# A nanobody walk-through: ester cyclase from Actinomycetota

The target is an ester cyclase from Actinomycetota.

Target sequence: MLRGYLACGDAGTLDDLGTWLHDDVVVHPSGGGPPYSGVPEAALTWAEAHEGLGSLRHEVHDVVAQRLPDGDDRVVARVRVSGTHDGAFLGLDPTGRPLAVDQGLFARVSQGRITELWEITDTGQALQQLGVVGVDQPLTPGPRPAGQPEPSEPVESPAATPTEPPDL

Starting nanobody, numbered sequentially along the chain: QVQLVEYGGGSVQAGGYLRLSCVASGSVSRIKFYGWYRQAPGKERELVASIVIGDFIWYADSVKGRFTISRDNAKNTVYLQMNSLKPEDTAVYYCAARYSHRDPKDYWGQGTQVTVSS

Computed backbone of the complex, before any changes:
């Protein structure tokens, strides 16, 4: 199921997306954008990915499937996404750099078609590969709020956000 | 800013054909999605055909095999060829455009009436 969907998208045969996607599919894109619905919206996101990334390819590495009590299936895949940043992508002018990042896909499948899809892409890895974020050291934790003294050494799990991210 | 103007609506007998055109002007080089929508009286507006960058095309089941969407980039025009028209195709047809799936704004034409008589 997910292999066929991704192969269809990579090949750019988007008029075949209805083979893999329910007409009312809901997609939850990576990066915090609002969910979108329908095959034409999915085709737009695929077309935009192809515009930004030459030689776009999704390599499926692990697939786990589970039949749910209602007869639907849950399909989860670990995917490697690769391409060349040769067009506008992630709000960036093309850098010409290669990209290879990890992605998690979580799908609900009904009667052989995807009805809902979550996309979780390692965008931080992408930004580092494109030269936007070059932080080589762990972020230093900020000062603790008043009244909460802590040990002499901060934990290696600092704030998740860089202090000045590049324009996306 | 994008402006869209539809042309080619009219009345035709069942089994006939019409060709709609949608002329885009303004910041048209950034458009990544064109869609033809229709709205019959008392019904919700529905997408019937779309074309995205790279000429990826989609049709609703109700029109597949009868309607053909195409575009002419030199004229910034999108066409909808409607063949084998049926009375249920009677509606106001709207052209819509969008820059990106991340852009919340759709641009709409004012619509053109298509009437199919039995």
């Amino acid at each position: 199921m997910l292999r066929g969907y991704l192969a269809c998208g990579d090949a750019g045969t988007l008029d075949d997306l209805g083979t893999w996607l329910h007409d009312d599919v809901v997609v939850h894109p990576s990066g915090g954008g609002p969910p979108y619905s329908g095959v034409p919206e999915a085709a737009l996101t695929w077309a935009e990915a192809h515009e930004g990334l030459g030689s776009l390819r999704h390599e499926v590495h692990d697939v786990v499937a589970q039949r749910l009590p209602d007869g639907d299936d849950r399909v989860v895949a670990r995917v490697r996404v690769s391409g060349t940043h040769d067009g506008a992508f992630l709000g960036l002018d093309p850098t010409g750099r290669p990209l290879a990042v990890d992605q998690g896909l979580f799908a609900r499948v009904s009667q052989g078609r995807i009805t809902e899809l979550w996309e979780i892409t390692d965008t931080g890895q992408a930004l580092q590969q494109l030269g936007v974020v070059g932080v080589d050291q762990p972020l230093t934790p900020g000062p603790r709020p008043a009244g909460q003294p802590e040990p002499s050494e901060p934990v290696e799990s600092p704030a998740a956000t860089p202090t000045e991210p590049p324009d996306l | 800013q994008v402006q869209l103007v539809e042309y080619g609506g009219g009345s035709v007998q069942a089994g006939g054909y019409l060709r709609l055109s949608c002329v885009a002007s303004g910041s048209v080089s950034r458009i990544k999605f064109y869609g033809w929508y229709r709205q019959a009286p008392g019904k919700e507006r529905e997408l019937v055909a779309s074309i995205v960058i790279g000429d990826f095309i989609w049709y609703a089941d109700s029109v597949k095999g009868r309607f053909t969407i195409s575009r002419d980039n030199a004229k910034n025009t999108v066409y909808l060829q409607m063949n084998s028209l049926k009375p249920e195709d009677t509606a106001v047809y709207y052209c819509a455009a969008r820059y990106s799936h991340r852009d919340p704004k759709d641009y709409w034409g004012q619509g053109t009436q298509v009437t199919v008589s039995s």

The structures and every effect on binding described here were computed by a prediction model; none was measured in a laboratory.

## Step 1: Lys32 and His101

With arginine in place of Lys32 in the binder's first loop (CDR1) and phenylalanine in place of His101 in its third (CDR3), predicted binding was weaker than the starting design's, so that design remained the incumbent. Lys32 had packed against the target's Glu48 and formed a salt bridge with Glu51. His101 had packed on the target's Tyr36, Leu44 and Thr45, and had hydrogen-bonded to Glu48 through both its side chain and its backbone. The model could not place the variant with confidence, so its new contacts are unknown. Phenylalanine cannot form the side-chain hydrogen bond, which may have contributed, but the two substitutions were not separated.

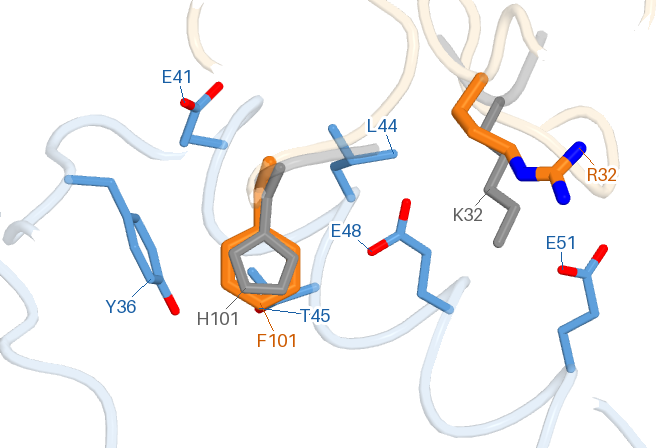
Close-up of phenylalanine in place of His101 and arginine in place of Lys32, near target residues Tyr36, Leu44, Glu48 and Glu51; old side chains are gray, new ones orange and the target's blue. Each close-up shows one of several predicted models, with close polar atoms joined by dashes; the text counts only contacts that most of the models share.

## Step 2: Ser50 and Arg98

Tyrosine in place of Ser50 (CDR2), joined by asparagine in place of Arg98 (CDR3), was predicted to bind much more weakly, and the incumbent stood. Ser50 had only grazed the target's Pro40, while Arg98 had made a salt bridge with the target's Glu41. Asparagine carries no charge, so it could not have kept that salt bridge; this probably hurt. How much the bulkier tyrosine mattered cannot be told, because the variant had no reliable modelled position.

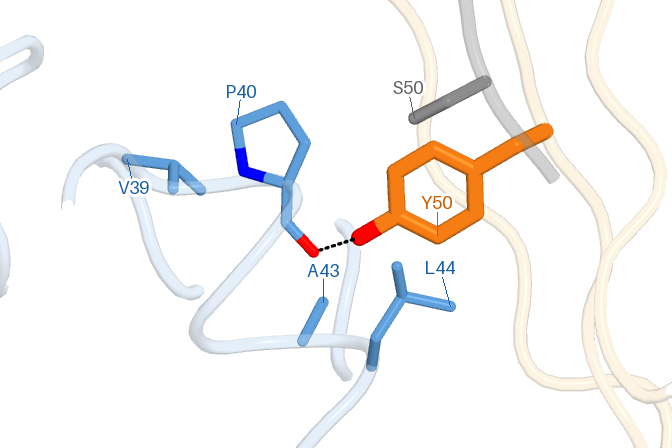
Close-up of tyrosine in place of Ser50, with target residues Val39, Pro40, Ala43 and Leu44.

## Step 3: Ile53

Tyrosine in place of Ile53, in CDR2, gave weaker predicted binding than the incumbent and was dropped. Ile53 had packed on the target's Ala47 and Glu51. Tyrosine touched more of the target, reaching Leu44, Ala47, Glu48 and Glu51 and adding a hydrogen bond to Glu51. But the binder shifted: its Lys32 no longer packed on Glu48, and the His101 side chain lost its hydrogen bond to that same residue. Those losses may have outweighed the local gains, even though Ser50 now packed on Pro40 and His101 on Glu41.

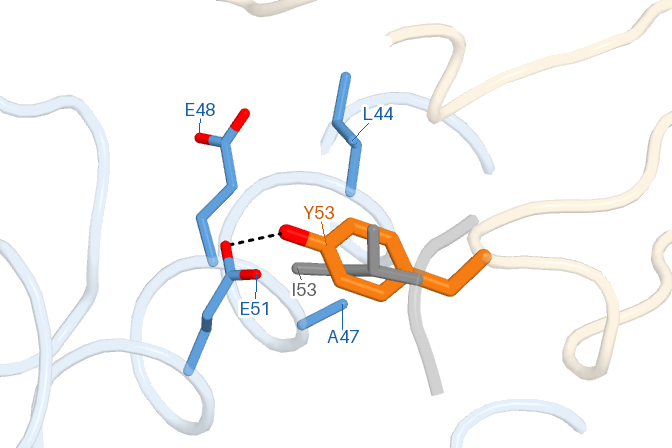
Close-up of tyrosine in place of Ile53, with target residues Leu44, Ala47, Glu48 and Glu51.

## Step 4: Ser50 and Tyr99

The next pair put lysine in place of Ser50 and tryptophan in place of Tyr99 (CDR3). Predicted affinity decreased sharply, leaving the incumbent unchanged. Both original residues were marginal, Ser50 lightly touching the target's Pro40 and Tyr99 its Glu48. Both replacements were larger, and crowding is a possible cause. With no dependable placement for the variant, however, the contacts do not settle the matter.

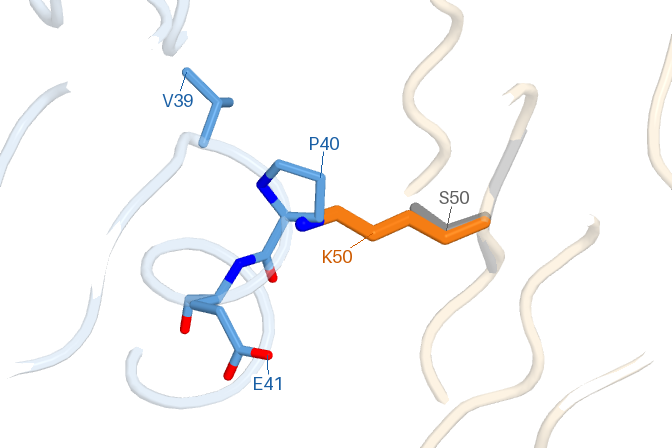
Close-up of lysine in place of Ser50, laid onto the earlier design's pose, with target residues Val39, Pro40 and Glu41.

## Step 5: Val52 and His101

Asparagine in place of Val52 (CDR2) was combined with tyrosine in place of His101, and the pair was predicted to bind far more weakly than the incumbent, which was kept. Val52 had packed on the target's Leu44, a greasy contact that polar asparagine would be expected to serve poorly. His101 had held Glu48 and packed on Tyr36, Leu44 and Thr45. The model found no convincing arrangement for the new side chains, so the damage cannot be divided between them.

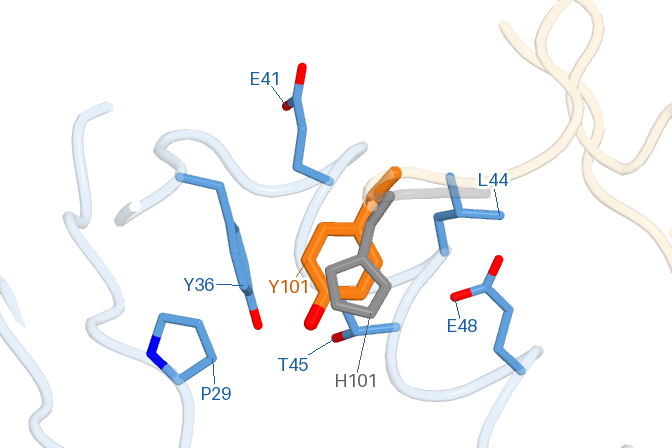
Close-up of tyrosine in place of His101, with target residues Tyr36, Glu41, Leu44, Thr45 and Glu48.

## Step 6: Phe56 and Arg98

Tyrosine in place of Phe56 (CDR2) and lysine in place of Arg98 together gave stronger predicted binding, and this double variant became the incumbent. Phe56 had packed on the target's Gly12, Leu14 and Ala47; Tyr56 kept only Leu14. Lys98 preserved the salt bridge with Glu41, as its positive charge allows. Elsewhere, the side chain of the binder's Arg102 gained a hydrogen bond to the backbone of the target's Ser30. That new bond may have helped, but neither substitution can claim the gain alone.

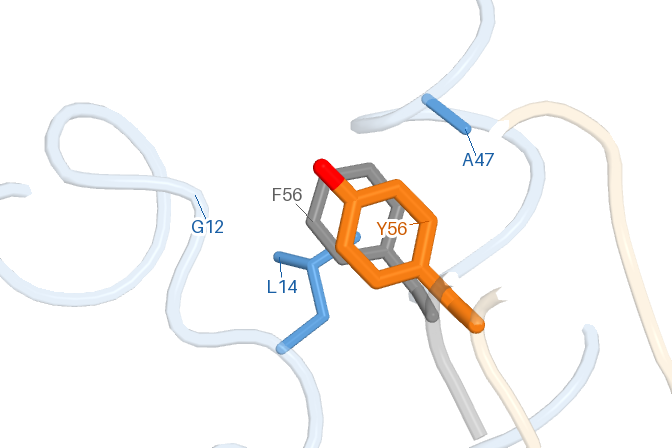
Close-up of tyrosine in place of Phe56, with target residues Gly12, Leu14 and Ala47.

## Step 7: Ser100

Lysine in place of Ser100, in CDR3, was tried on the new incumbent, and predicted affinity fell steeply; the substitution was rejected. Ser100 had hydrogen-bonded to the target's Glu48. Lysine's positive charge might seem a good match for that acidic residue, yet the model reached no firm placement. Opposite charge was evidently not enough in the prediction, and the much longer side chain may have been hard to accommodate.

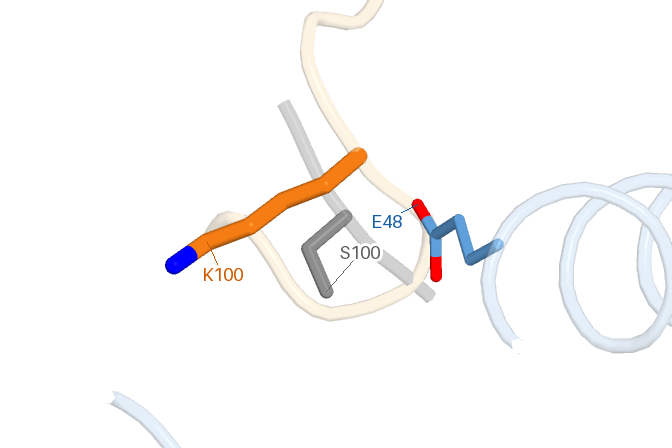
Close-up of lysine in place of Ser100, with target residue Glu48.

## Step 8: Ile53

Asparagine in place of Ile53 was predicted to bind more weakly than the incumbent, which stayed in place. The new residue still packed on the target's Ala47 but lost Glu51. As the pose moved, His101 left Tyr36 and Arg102 lost its hydrogen bond to the backbone of Ser30. New packing by the binder's Lys32 on Leu44, Val52 on Ala43 and Tyr56 on Asp15 did not compensate. A polar side chain was probably a poorer partner for Ala47 than isoleucine.

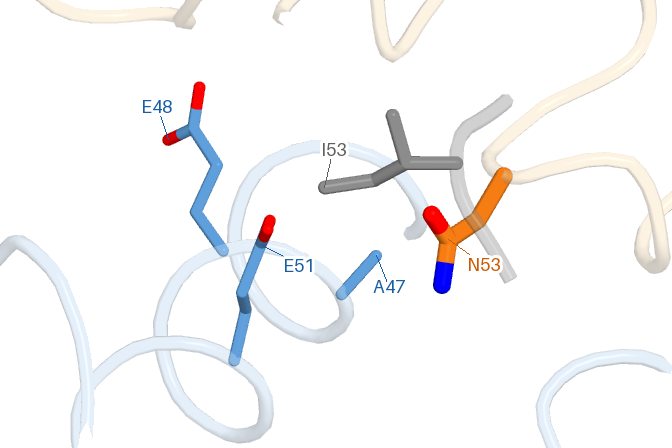
Close-up of asparagine in place of Ile53, with target residues Ala47, Glu48 and Glu51.

## Step 9: Arg102

For phenylalanine in place of Arg102, in CDR3, predicted binding was essentially unchanged, and the incumbent was retained. Arg102 had hydrogen-bonded to the backbone of the target's Ser30, whereas Phe102 made no lasting contact with the target. Losing this bond at so little predicted cost suggests that it contributed little.

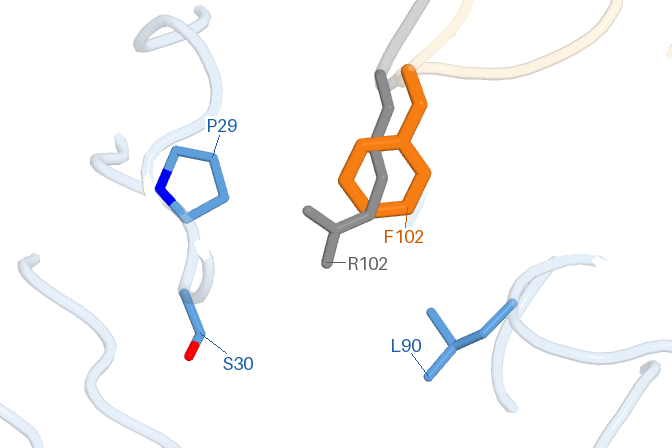
Close-up of phenylalanine in place of Arg102, with target residues Pro29, Ser30 and Leu90.

## Step 10: Val52

Leucine in place of Val52 led to weaker predicted binding, so valine was kept. Leucine still packed on the target's Leu44 and added Ala43, so the listed contacts do not explain the drop. One possibility is that the slightly larger side chain fitted less comfortably.

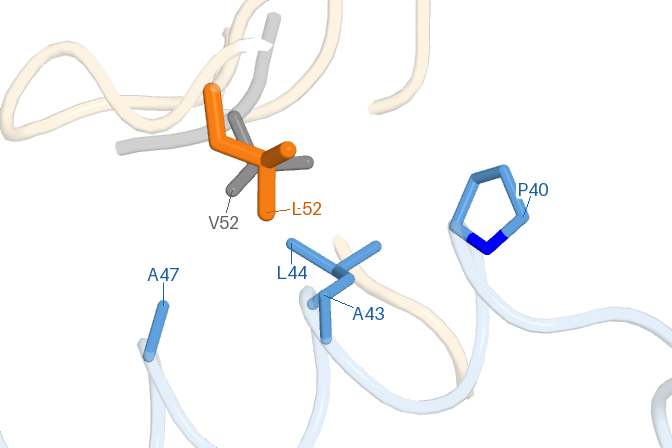
Close-up of leucine in place of Val52, with target residues Pro40, Ala43, Leu44 and Ala47.

## Step 11: Ile53

With histidine in place of Ile53, the binder was predicted to bind more weakly, and the incumbent again held. Histidine kept the packing on the target's Ala47 and Glu51 and added a hydrogen bond to Glu51, while Ser50 gained packing on Pro40. In exchange, the binder's Phe33 lost Leu44 and His101 lost Thr45. As with tyrosine and asparagine here, a more polar side chain appeared to suit the spot less well than isoleucine.

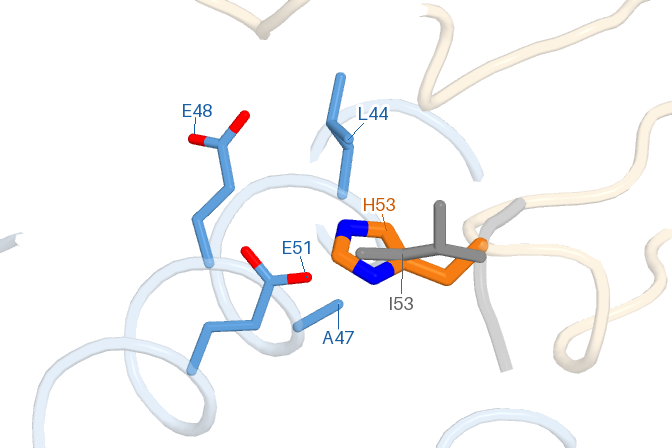
Close-up of histidine in place of Ile53, the old binder laid onto the new pose, with target residues Leu44, Ala47, Glu48 and Glu51.

## Step 12: Phe33

Leucine in place of Phe33, in CDR1, was predicted to bind more tightly than the incumbent and replaced it. Phe33 had packed on the target's Leu44; Leu33 packed on both Pro40 and Leu44. The pose shifted, bringing the binder's Ser50 and Val52 onto Pro40 and Lys32 onto Leu44, at the cost of the salt bridge between Lys98 and Glu41. The smaller, still greasy leucine probably allowed a closer fit around Pro40.

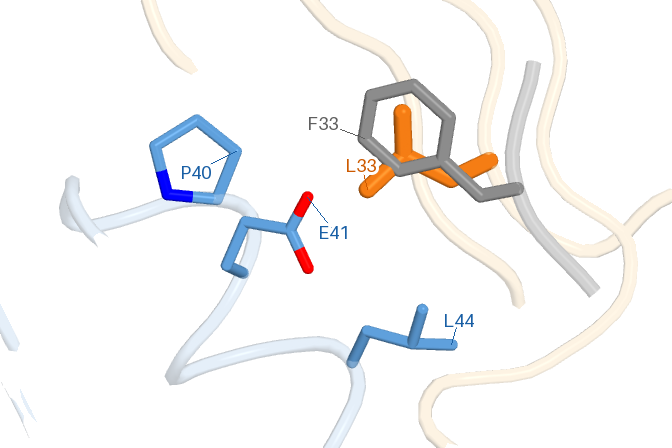
Close-up of leucine in place of Phe33, with target residues Pro40, Glu41 and Leu44.

## Step 13: Ser100

Aspartate in place of Ser100 weakened predicted binding, and the incumbent with Leu33 was kept. Ser100's hydrogen bond to the target's Glu48 gave way to two negative charges lying close together, whose repulsion is a likely cause. The pose also shifted, and the backbone of His101 lost its own hydrogen bond to Glu48.

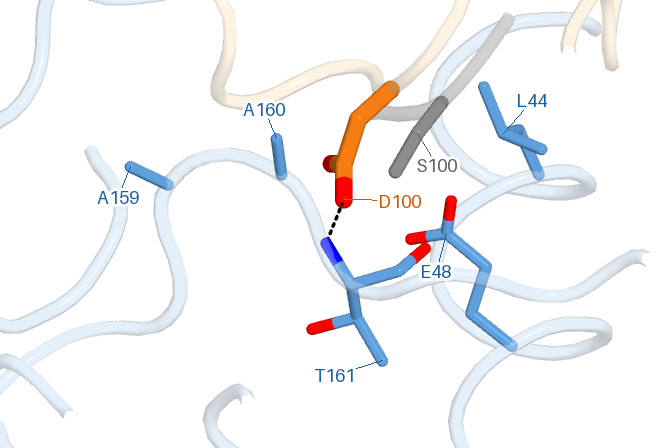
Close-up of aspartate in place of Ser100, with target residues Leu44, Glu48, Ala159, Ala160 and Thr161.

## Step 14: Ser100 and Arg102

Lysine in place of Ser100 returned, this time with lysine in place of Arg102. The pair was predicted to bind far more weakly, and neither substitution was adopted. Lys100 merely brushed the target's Leu44 and Glu48, without the hydrogen bond serine had made. Lys102 skimmed Pro29 and Ser30, where Arg102 had packed on Leu90. The binder's Lys32 also lost both its packing and its salt bridge with Glu48. Weaker engagement of Glu48 is a plausible reason for the fall.

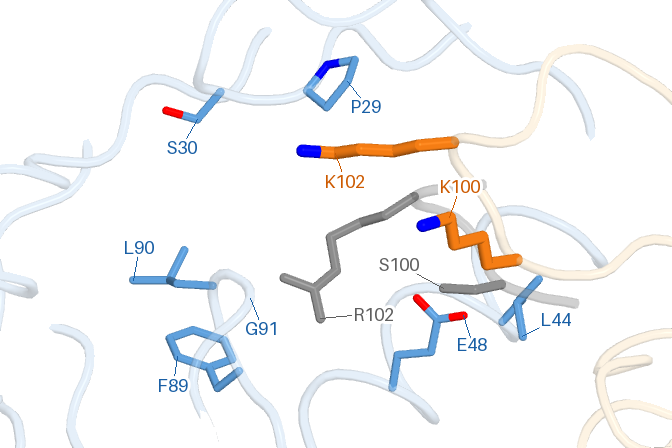
Close-up of lysine in place of Arg102 and of Ser100, with target residues Pro29, Ser30, Leu44, Glu48 and Leu90.

## Step 15: Leu33 and Ser50

Valine in place of Leu33, together with alanine in place of Ser50, gave weaker predicted binding than the incumbent, which survived. Val33 kept the target's Leu44 but lost Pro40, perhaps because it is shorter than leucine; Ala50 still packed on Pro40. Lys98 recovered its salt bridge with Glu41, but Lys32 lost its packing on Glu48 and the His101 backbone its hydrogen bond there. The two substitutions' shares remain unknown.

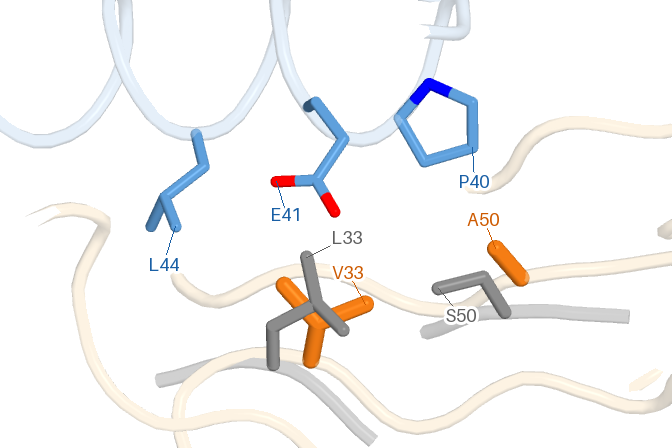
Close-up of valine in place of Leu33 and alanine in place of Ser50, with target residues Pro40, Glu41 and Leu44.

## Step 16: Tyr56 and Tyr99

Phenylalanine in place of Tyr56 and phenylalanine in place of Tyr99 jointly raised predicted affinity, and both were carried forward in a new incumbent. Position 56 thereby returned to its starting residue. Phe56 kept Tyr56's packing on the target's Leu14, Asp15 and Ala43 and added Val39, a greasy contact well suited to a nonpolar ring. Residue 99 touched Glu48 only lightly before and after. The pose shifted too, and the gain cannot be assigned to either substitution.

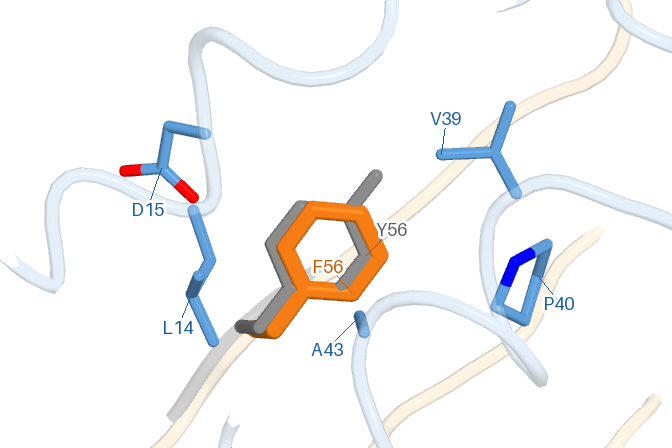
Close-up of phenylalanine in place of Tyr56, with target residues Leu14, Asp15, Val39, Pro40 and Ala43.

## Step 17: Leu33 and Lys98

Asparagine in place of Leu33 and valine in place of Lys98 produced much weaker predicted binding, and the incumbent was unchanged. Leu33 had packed on the target's Pro40, Glu41 and Leu44, and Lys98 on Glu41. The exchange put a polar group where a greasy one had been and removed a positive charge beside an acidic residue; either could have hurt. No trustworthy pose emerged to distinguish them.

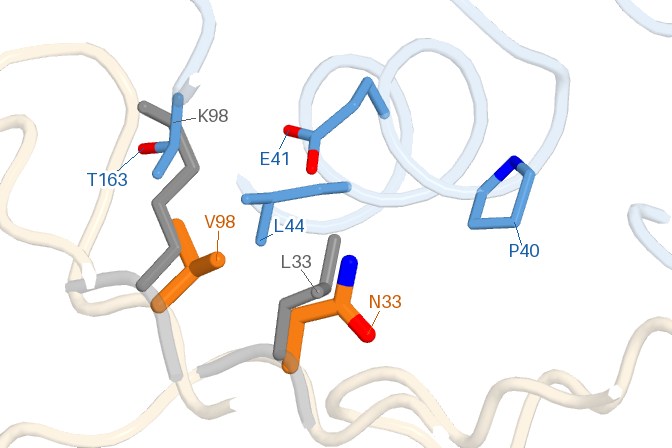
Close-up of asparagine in place of Leu33 and valine in place of Lys98, with target residues Pro40, Glu41, Leu44 and Thr163.

## The best design

The overall best was the incumbent from step 16. It differs from the start by leucine at 33, lysine at 98 and phenylalanine at 99, and its predicted binding is far stronger, with moderate confidence in the modelled interface.

Final nanobody sequence: QVQLVEYGGGSVQAGGYLRLSCVASGSVSRIKLYGWYRQAPGKERELVASIVIGDFIWYADSVKGRFTISRDNAKNTVYLQMNSLKPEDTAVYYCAAKFSHRDPKDYWGQGTQVTVSS

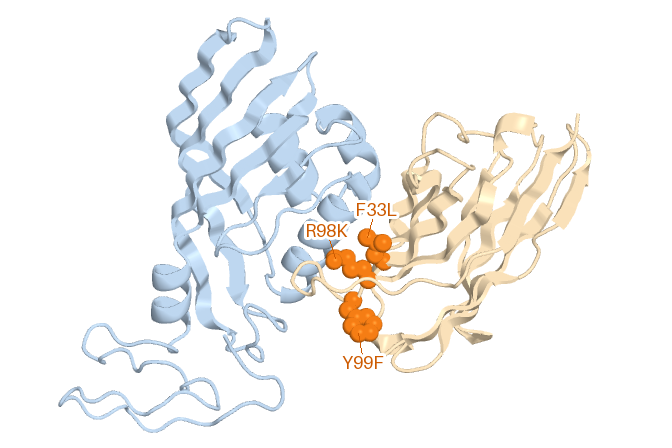
The whole final complex, with the target in pale blue, the binder in pale orange and the side chains that differ from the start as orange spheres.

## What this target wants from a binder

The predictions favor a greasy centre surrounded by well-placed polar and charged contacts. At the centre, the binder meets the target's Pro40, Leu44 and Ala47. Position 33 favors leucine: it did better than phenylalanine in a direct comparison, while valine and asparagine failed only in combinations. Position 52 favors valine over leucine, and asparagine also fared badly there, though alongside another substitution. Position 53 favors isoleucine; tyrosine, histidine and asparagine each lost on their own, even when they added contacts or a hydrogen bond.

Around the target's Glu48, the clearest lesson is to keep Ser100. Lysine alone and aspartate alone both weakened predicted binding, so neither charge was a good substitute for a small side chain that hydrogen-bonds. Lys32 and His101 also engage Glu48 in the final model. Keeping them is prudent, although their replacements were tested only in pairs.

Near Glu41, a positive side chain at position 98 looks sensible. Both uncharged replacements accompanied large predicted losses, but always with a second change, and the advantage of lysine over arginine was never isolated. Position 50 is best left small: tyrosine and lysine coincided with large losses and alanine with a lesser one, again in pairs.

An aromatic residue at position 56 packs well around Leu14, but the choice between phenylalanine and tyrosine is unresolved, since each appeared in a winning pair. Phenylalanine at 99 is likewise supported only as part of a pair. Arg102 seems dispensable, as phenylalanine there changed little.

Leu47 and Trp58 of the binder also pack on Pro40, and its Asp61 sits near the target's Asp23, a pairing of like charges. None of these three was varied, so their importance remains open. Above all, the predictions caution against judging a substitution by its own new contacts: several gained some locally while the binder lost others elsewhere.